Antibody Fv variants against a Rhizobiaceae plasmid stabilization protein

The starting design is an antibody Fv that sits across several strands and adjoining loops of a plasmid stabilization protein from Rhizobiaceae. The target sequence may represent just one domain of that protein. All structures and binding effects here are computed, not measured.

Target: MKVRFSDRALAYLRSEQAYLARFDRRAARATARQIRKAAEIIAEYPQAGQTVPMIPGVRRYVSAPYIIDYIETGGAIVVLAIRHGRQSPRVPDQDDALPDTFET

Starting design: VH: QVQLVQSGAEVKKPGASVKVSCKASGYTFTNYLIHWVRQAPGQGLEWIGYIFPIFDYTYYNQKFKNRVTMTRDTSTSTAYMELSRLRSEDTAVYYCARGVWNDENGLTWFDIWGQGTTLTVSS VL: DIQMTQSPSSLSASVGDRVTITCKASQSLIKNGNNFLNWYQQKPGKAPKLLIYAASTLASGVPSRFSGSGSGTDFTLTISPVQAEDFATYYCQQSLSNPITFGAGTKLELK

Co-folded model of the target and the binder:
Amino acid sequence: MKVRFSDRALAYLRSEQAYLARFDRRAARATARQIRKAAEIIAEYPQAGQTVPMIPGVRRYVSAPYIIDYIETGGAIVVLAIRHGRQSPRVPDQDDALPDTFET
Amino acid sequence: QVQLVQSGAEVKKPGASVKVSCKASGYTFTNYLIHWVRQAPGQGLEWIGYIFPIFDYTYYNQKFKNRVTMTRDTSTSTAYMELSRLRSEDTAVYYCARGVWNDENGLTWFDIWGQGTTLTVSS
Amino acid sequence: DIQMTQSPSSLSASVGDRVTITCKASQSLIKNGNNFLNWYQQKPGKAPKLLIYAASTLASGVPSRFSGSGSGTDFTLTISPVQAEDFATYYCQQSLSNPITFGAGTKLELK
């Protein structure tokens, strides 16, 4: 199944790769590879992510430390957003306790 | 009551642009796709594309990709479709429609439609 | 792109008749056991109205005299018995693959 990335998802990936490349270029390339592999898994198993009950059609797939929000529509997977999950006590935020929801 | 209410009729000359609005009420606007469909006089239905308001994500039929822009204003629950470089063959009624998904199988259909906006493009 | 062919382009019927309208897709609309085919009704000067989704499921508030059948590439909308309010144009739609495409329509006219 074909996979498309939204502009928001691509912008996040470019920003994350640029950040990582300042410290470790292998880590930057590994991140791109990791997200590509996650997209391939989603394309083969579109139901791999958890549903988001308040938003019909949207599923959330975890490829730690990243969280991928996607839909299946029109014969393709669309990756709508990618973000970094935060489970550390040093990241004191209310939106990282569990898989995040959009309504928090 | 769930409804989509569109802006009024437009008359344009070739080469101009038009921006049609679609105001949603009675449901959570951001959580459903808004599709745009047109119908030329005496003709069938032609799909233009959609916007997913919560993600500001758009997908356009390739036929229109270089001429159409879909936007939304979440504070007013309103979707917009702008069509540029108008031609006489763009004369049609333009509809917005709410897209519904079954998230178990990806089935989709258009359950609520706006009343339509008539666009006339003539020299 | 998936092409949708409707037939007939128009037909005449009397109230009480049984009418069938066919829709043929250029490729199978089945994915994971589901048919990605919908039917809409449109009266003159009005927006389309959803009748049937997933080939055979009636939308909310649609009378049981409407039914959908078929699978894969061949689909049928049946109206029995036809009522006065059913004279309209009917469109099939595939939603399996972008771009979403519609049949050319079938106009049902009073005889």
């Amino acid at each position: 199944m074909k996979v498309r990335f939204s502009d928001r998802a691509l912008a996040y990936l470019r920003s994350e790769q640029a950040y990582l490349a300042r410290f470790d270029r292998r880590a930057a390339r590994a991140t791109a590879r990791q997200i590509r592999k996650a997209a391939e898994i989603i394309a083969e198993y579109p139901q791999a992510g958890q549903t988001v009950p308040m938003i019909p059609g949207v599923r959330r797939y975890v490829s730690a430390p990243y969280i991928i929000d996607y839909i299946e529509t029109g014969g393709a997977i669309v990756v709508l957003a990618i973000r970094h999950g935060r489970q550390s006590p040093r990241v004191p935020d209310q939106d990282d306790a569990l898989p995040d929801t959009f309504e928090t | 009551q769930v409804q989509l209410v569109q802006s009024g009729a437009e008359v344009k000359k070739p080469g101009a642009s038009v921006k049609v609005s679609c105001k949603a009420s009675g449901y959570t606007f951001t959580n459903y796709l808004i599709h745009w469909v047109r119908q030329a006089p005496g003709q069938g239905l032609e799909w233009i594309g959609y916007i997913f308001p919560i993600f500001d994500y758009t997908y356009y039929n390739q036929k229109f990709k270089n001429r159409v822009t879909m936007t939304r204003d979440t504070s007013t629950s309103t979707a917009y479709m702008e069509l540029s470089r108008l031609r006489s063959e763009d004369t049609a009624v333009y509809y917005c429609a709410r897209g519904v998904w079954n998230d178990e199988n990806g089935l989709t259909w258009f359950d609520i439609w706006g009343q339509g906006t008539t666009l006339t493009v003539s020299s | 792109d998936i092409q949708m062919t409707q037939s007939p382009s128009s037909l005449s019927a009397s109230v009480g008749d049984r009418v069938t309208i066919t829709c043929k897709a250029s490729q199978s609309l089945i994915k994971n056991g589901n048919n990605f085919l919908n039917w809409y009704q449109q009266k003159p000067g009005k927006a389309p109205k959803l009748l049937i989704y997933a080939a055979s499921t009636l939308a909310s508030g649609v009378p049981s005299r409407f039914s959908g059948s078929g699978s894969g590439t061949d689909f049928t909308l049946t109206i029995s018995p036809v009522q006065a309010e059913d004279f309209a144009t009917y469109y099939c739609q595939q939603s399996l693959s972008n771009p979403i495409t519609f049949g050319a329509g079938t106009k049902l006219e009073l005889k």

Numbering runs sequentially along each chain and follows no antibody scheme. Binder residues are labelled heavy or light.

In CDR-H2, heavy Phe52, Phe55 and Tyr57 cover a largely hydrophobic patch around target Val58, Val78 and Leu80, while heavy Tyr59 lies against target Arg4. CDR-H1 meets the target loop from Met54 to Pro56, and CDR-H3 reaches target Gly57, Ile71 and their surroundings. CDR-L1 and CDR-L3 touch the target stretch from Glu72 to Gly75. Each step makes a substitution in the current lead, the best design so far, beginning with this one.

1. Heavy F55R, in CDR-H2, is predicted to bind far worse. The phenylalanine rests against target Val58, Asp69, Leu80 and Ala81, whereas the arginine variant cannot be placed reliably. Despite the nearby aspartate, this mostly nonpolar site probably suits a ring better than a flexible, charged chain. The starting design remains the current lead.

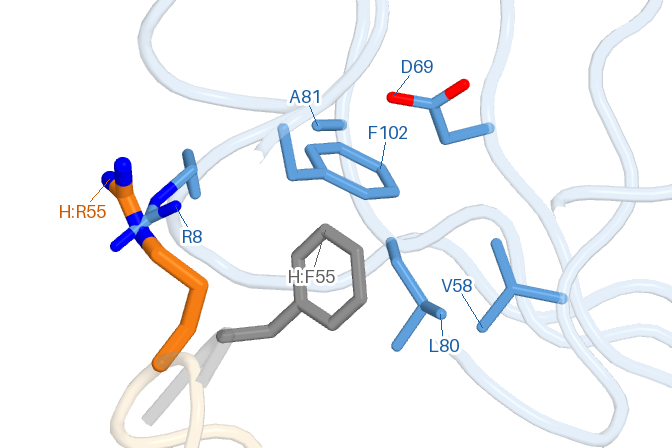
Heavy F55R is overlaid on the earlier pose near target Val58, Asp69, Leu80 and Ala81, with the old side chain gray, the new one orange and target residues blue. Each close-up shows one of several predicted models, with close polar atoms joined by dashes; the description keeps to bonds found in a majority of the models.

2. Heavy Y57R, also in CDR-H2, is predicted to bind far worse and is dropped. The tyrosine covers target Ser6, Val78 and Leu80, and with arginine no dependable arrangement of the complex emerges. A likely cost is the exchange of a broad aromatic face for a charge beside hydrophobic strand residues.

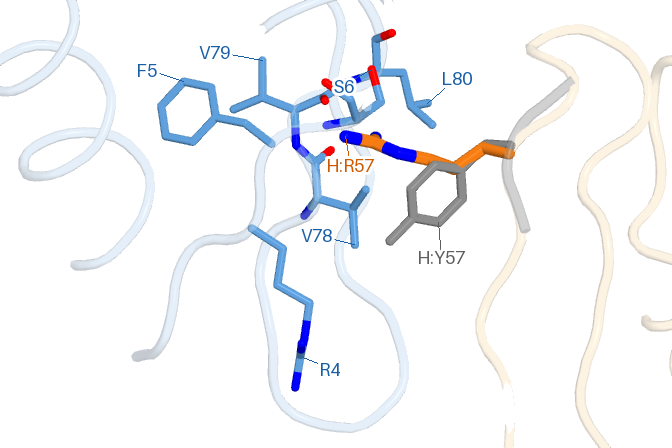
Heavy Y57R is overlaid on the earlier pose beside target Ser6, Val78 and Leu80.

3. With heavy F55M, the Fv is predicted to bind far worse. Its position on the target becomes uncertain, so no new contacts can be assigned. Methionine is hydrophobic too, which suggests that the site around target Val58 and Leu80 also needs the flat, rigid shape of a ring. The current lead is unchanged.

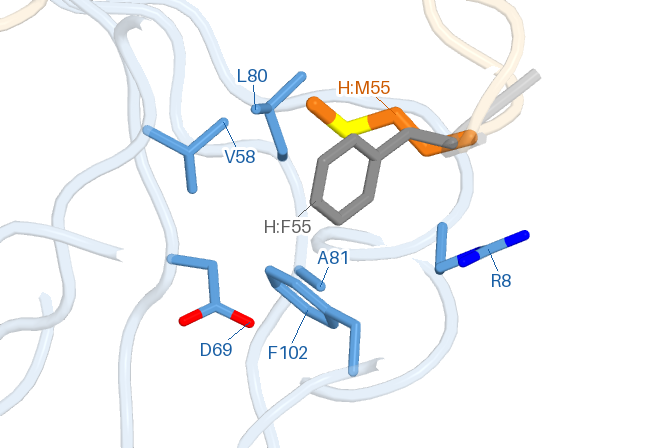
Heavy F55M is superimposed on the earlier pose among target Val58, Asp69, Leu80 and Ala81.

4. Heavy T108E, in CDR-H3, is predicted to bind better. The threonine has no consistent contact with the target, while the glutamate hydrogen-bonds to target Thr73. The longer side chain plausibly spans a gap, bringing an acceptor to that strand residue's hydroxyl. This variant becomes the current lead.

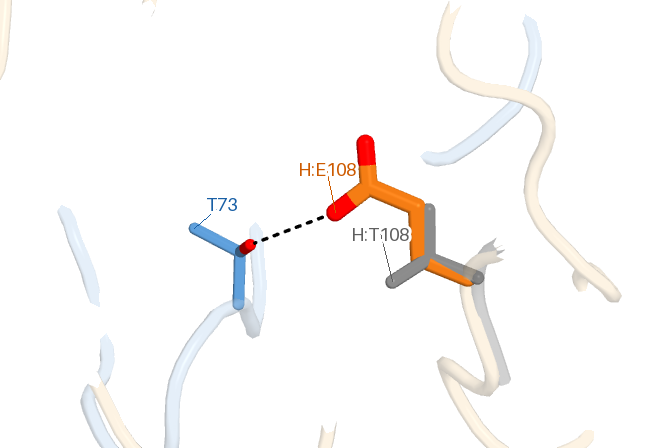
Heavy T108E is shown with target Thr73.

5. Heavy N31F, in CDR-H1, gives a variant predicted to bind far worse, so asparagine stays. It hydrogen-bonds to the backbone of target Met54 and leans on target Ile55. The variant's placement is too uncertain to interpret, but phenylalanine cannot supply that side-chain bond and may be too bulky so near the loop.

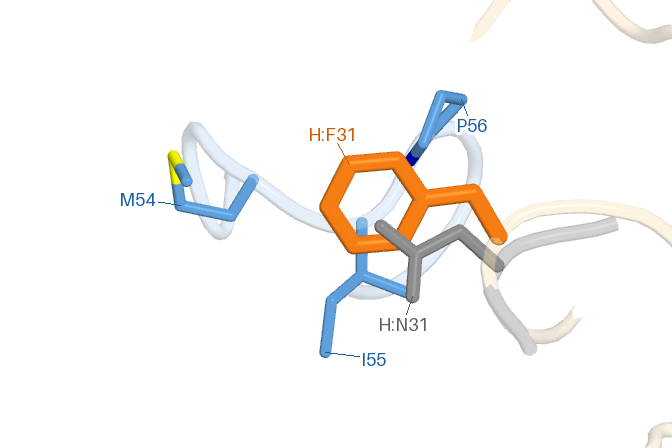
Heavy N31F is laid onto the earlier pose next to target Met54, Ile55 and Pro56.

6. Heavy Y59W, in CDR-H2, is predicted to bind worse and is set aside. Tyrosine lies against target Arg4, and tryptophan keeps that contact while adding target Ala76 and Val78. The contacts do not explain the decline, though they show that touching more of the target need not help.

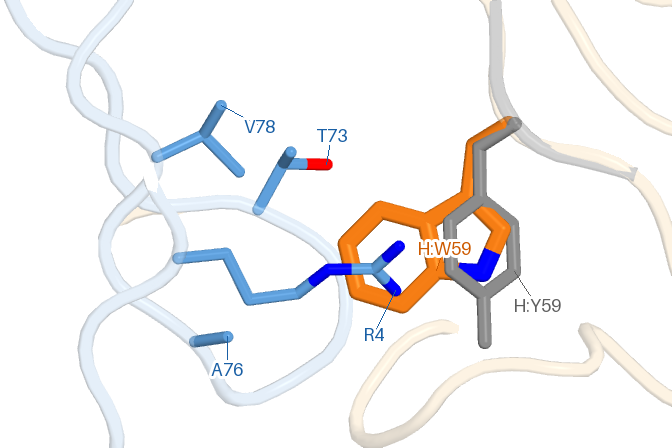
Heavy Y59W appears near target Arg4, Ala76 and Val78, with the old binder laid onto the new pose.

7. Heavy F55Y is predicted to bind far better. The ring still sits against target Val58, Asp69, Leu80 and Ala81, and a hydrogen bond from its backbone to target Arg8, present in the current lead, persists. Tyrosine adds a hydrogen bond to target Asp69, and the backbone of neighbouring heavy Ile54 gains one to target Arg8. The benefit probably comes from keeping the aromatic fit while giving the carboxylate a hydroxyl partner. Heavy Tyr55 joins heavy Glu108 in the current lead.

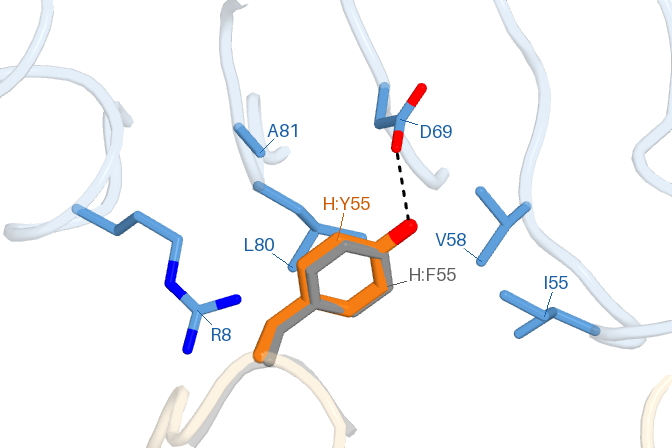
Heavy F55Y is shown among target Arg8, Val58, Asp69, Leu80 and Ala81.

8. With heavy W101I, in CDR-H3, the design is predicted to bind better. Isoleucine touches target Gly57 and Ile71 just as tryptophan does, while heavy Asp103 loses its contact with target Pro56. No added contact accounts for the gain, although a smaller hydrophobic side chain may fit this spot more easily. The substitution is carried forward.

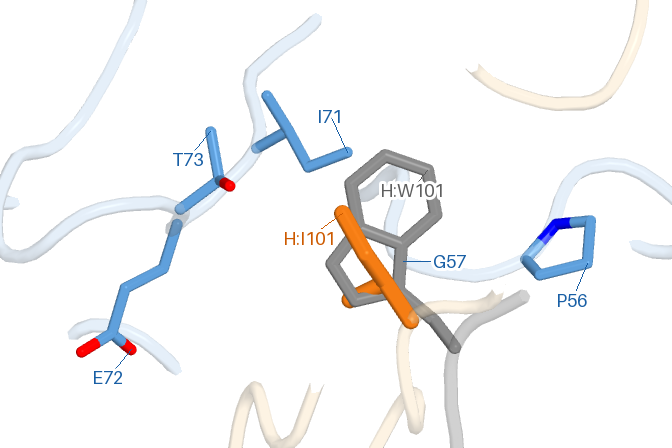
Heavy W101I is shown near target Pro56, Gly57 and Ile71.

9. Light L96S, in CDR-L3, is predicted to bind about as well as the current lead and is not adopted. Both residues form a hydrogen bond between their own backbone and that of target Gly75, which needs no particular side chain.

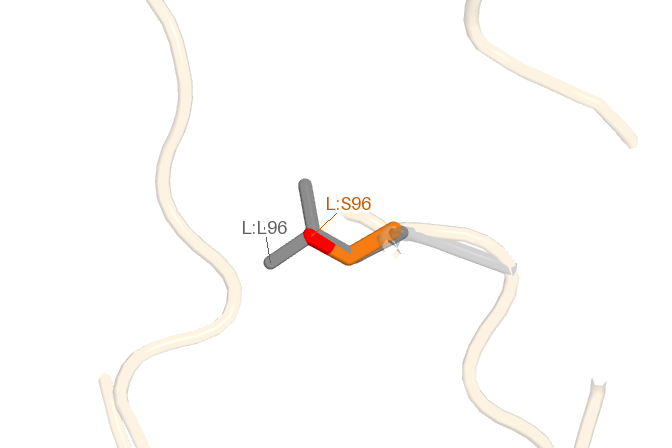
Light L96S is shown with no target residue close enough to draw.

10. Light F36Y, in CDR-L1, leaves predicted binding about the same. Neither ring engages the target consistently, so the added hydroxyl apparently has no partner there. Phenylalanine stays.

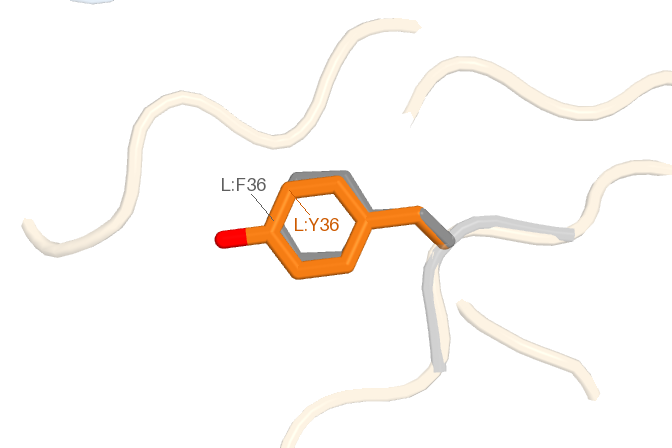
Light F36Y appears without target residues, none being near enough to draw.

11. Heavy I101V is predicted to bind much like the current lead. Valine keeps the contacts with target Gly57 and Ile71 and adds a hydrogen bond between its backbone and that of Gly57, with no evident net benefit. Either branched hydrophobic residue seems to fill the site adequately. Isoleucine is retained.

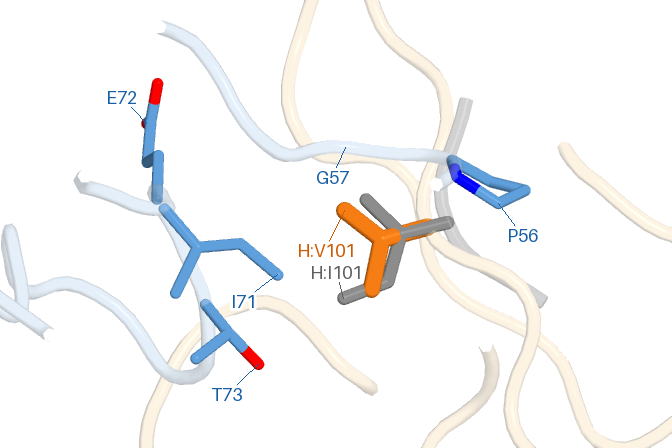
Heavy I101V is shown beside target Gly57 and Ile71.

12. For light L96Q, predicted binding is essentially unchanged. Glutamine preserves the main-chain hydrogen bond with target Gly75, and its amide picks up no target contact. The current lead keeps leucine.

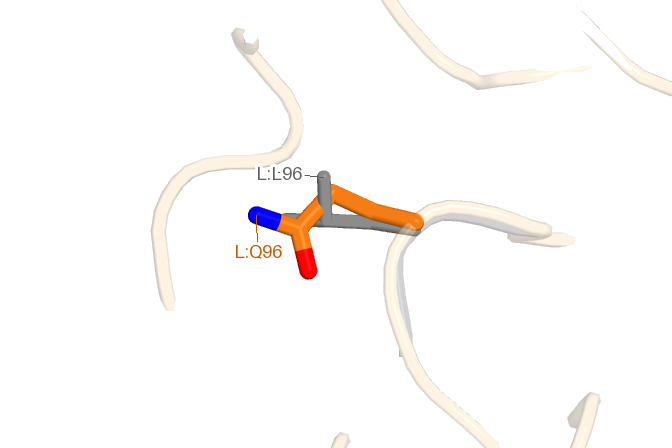
Light L96Q is shown with no target residue in drawing range.

13. Light N98D, in CDR-L3, is predicted to bind about the same. Aspartate keeps the packing and backbone hydrogen bond with target Gly74 and forms a salt bridge with target Arg4, which also gains a hydrogen bond from heavy Tyr57. The cost of stripping water from the charges may offset these additions. The substitution is not kept.

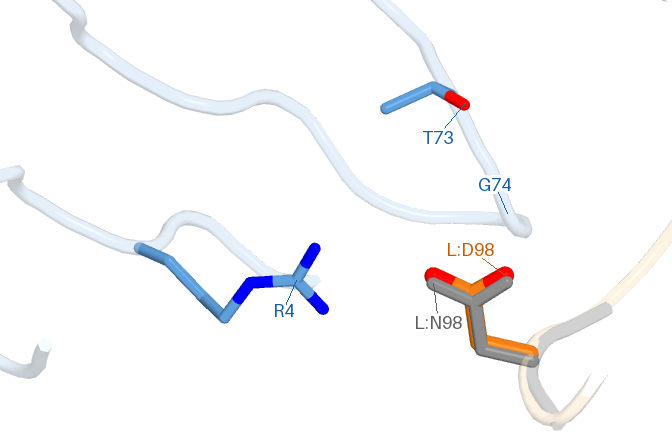
Light N98D is shown with target Arg4, Thr73 and Gly74.

14. Light K31E, in CDR-L1, is predicted to bind far worse. Lysine forms a salt bridge with target Glu72, whereas glutamate puts a negative charge beside that carboxylate. Turning attraction into repulsion is the likely cause, and lysine stays.

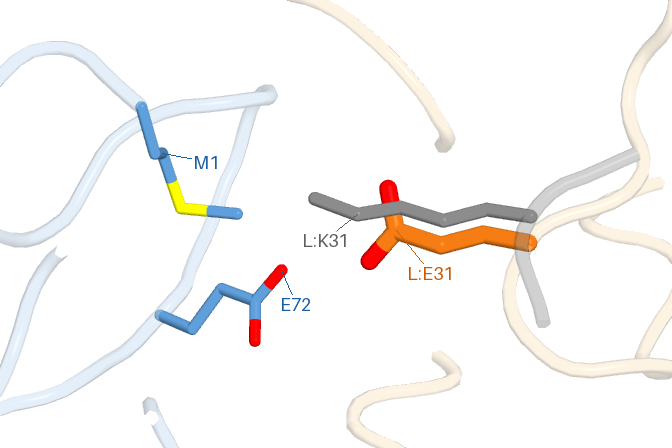
Light K31E is shown near target Met1 and Glu72.

15. Heavy D103G, in CDR-H3, makes little difference to predicted binding. In the current lead, the aspartate touches target Thr51 and hydrogen-bonds to the backbone of target Gly57. Glycine gives up those contacts but keeps the bond from its own backbone to target Arg59, suggesting that the side chain adds little overall. Aspartate is retained.

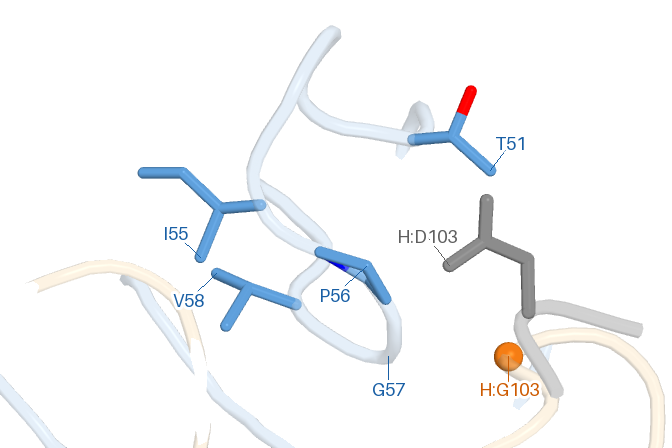
Heavy D103G is shown beside target Thr51, Pro56 and Gly57.

16. Heavy E104K, in CDR-H3, is predicted to bind on a par with the current lead, which stands. Both residues hydrogen-bond to target Gln47 through their backbone. This charge reversal is probably tolerated because neither side chain pairs with a target charge.

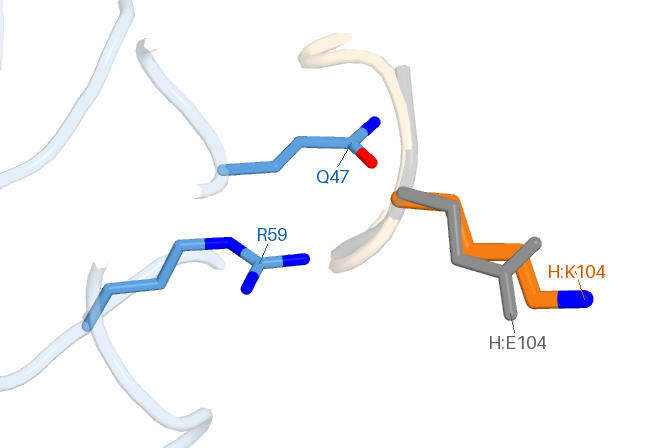
Heavy E104K is shown with target Gln47 and Arg59.

17. With light L96Y, predicted binding again stays level, and leucine remains. The main-chain bond with target Gly75 persists and the ring adds no contact. As with serine and glutamine, the position appears to act through its backbone.

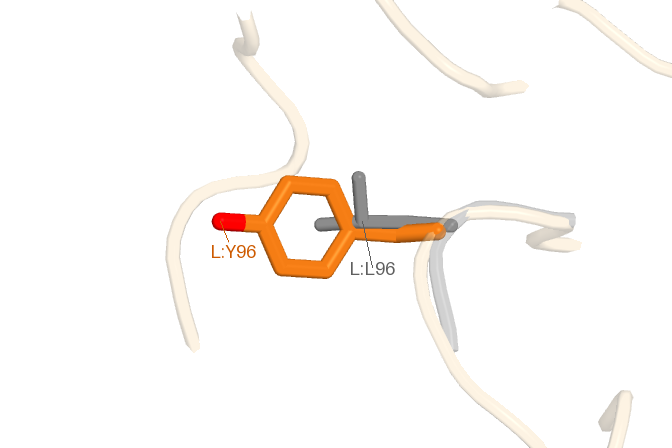
Light L96Y is shown with no target residue near enough to include.

18. Light N98T is predicted to bind about equally well and is not carried forward. Threonine preserves asparagine's contacts with target Gly74 and adds hydrogen bonds to that residue's backbone and to target Arg4. As with aspartate, the new polar bonds may do little more than replace bonds to water.

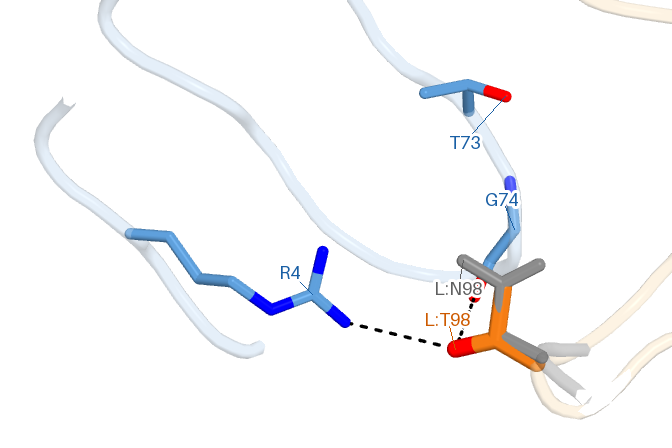
Light N98T is shown beside target Arg4, Thr73 and Gly74.

The best design of the series is the lead from step 8, carrying heavy F55Y + W101I + T108E. It is predicted to bind far better than the starting design, and its interface is modelled with confidence.

Final design: VH: QVQLVQSGAEVKKPGASVKVSCKASGYTFTNYLIHWVRQAPGQGLEWIGYIFPIYDYTYYNQKFKNRVTMTRDTSTSTAYMELSRLRSEDTAVYYCARGVINDENGLEWFDIWGQGTTLTVSS VL: DIQMTQSPSSLSASVGDRVTITCKASQSLIKNGNNFLNWYQQKPGKAPKLLIYAASTLASGVPSRFSGSGSGTDFTLTISPVQAEDFATYYCQQSLSNPITFGAGTKLELK

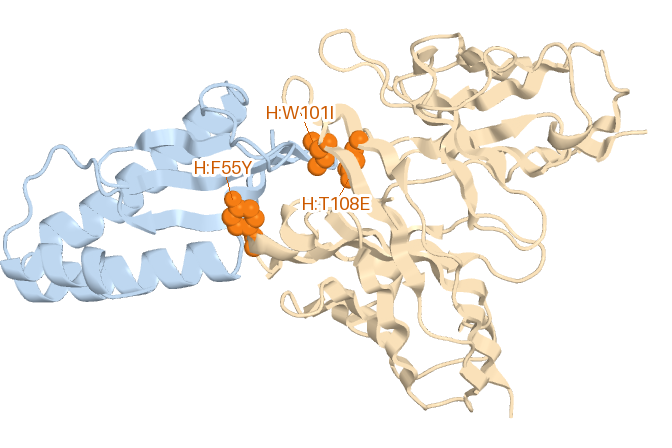
The whole final complex is shown with the target pale blue, the binder pale orange and the side chains of heavy F55Y + W101I + T108E as orange spheres.

Against this target, the predictions favor an aromatic CDR-H2 over the patch around target Val58, Val78 and Leu80. Heavy position 55 does best with tyrosine, which combines ring packing with a hydrogen bond to target Asp69. Tyrosine is also preferred to the alternatives tried at heavy 57 and 59. In CDR-H3, they favor isoleucine or valine at heavy 101, against target Gly57 and Ile71, and glutamate at heavy 108, within reach of target Thr73. They also favor keeping the small, polar heavy Asn31 by the backbone of target Met54, and the positive light Lys31 opposite target Glu72.

The changes they disfavor are arginine or methionine at heavy 55, arginine at heavy 57, tryptophan at heavy 59 or 101, phenylalanine at heavy 31 and a negative charge at light 31. Light 96 and 98 and heavy 103 and 104 keep their backbone hydrogen bonds and tolerate the substitutions tried, as does light 36, which lacks a lasting target contact. None of the changes at these tolerant positions improves predicted binding, even where it adds a salt bridge or a hydrogen bond.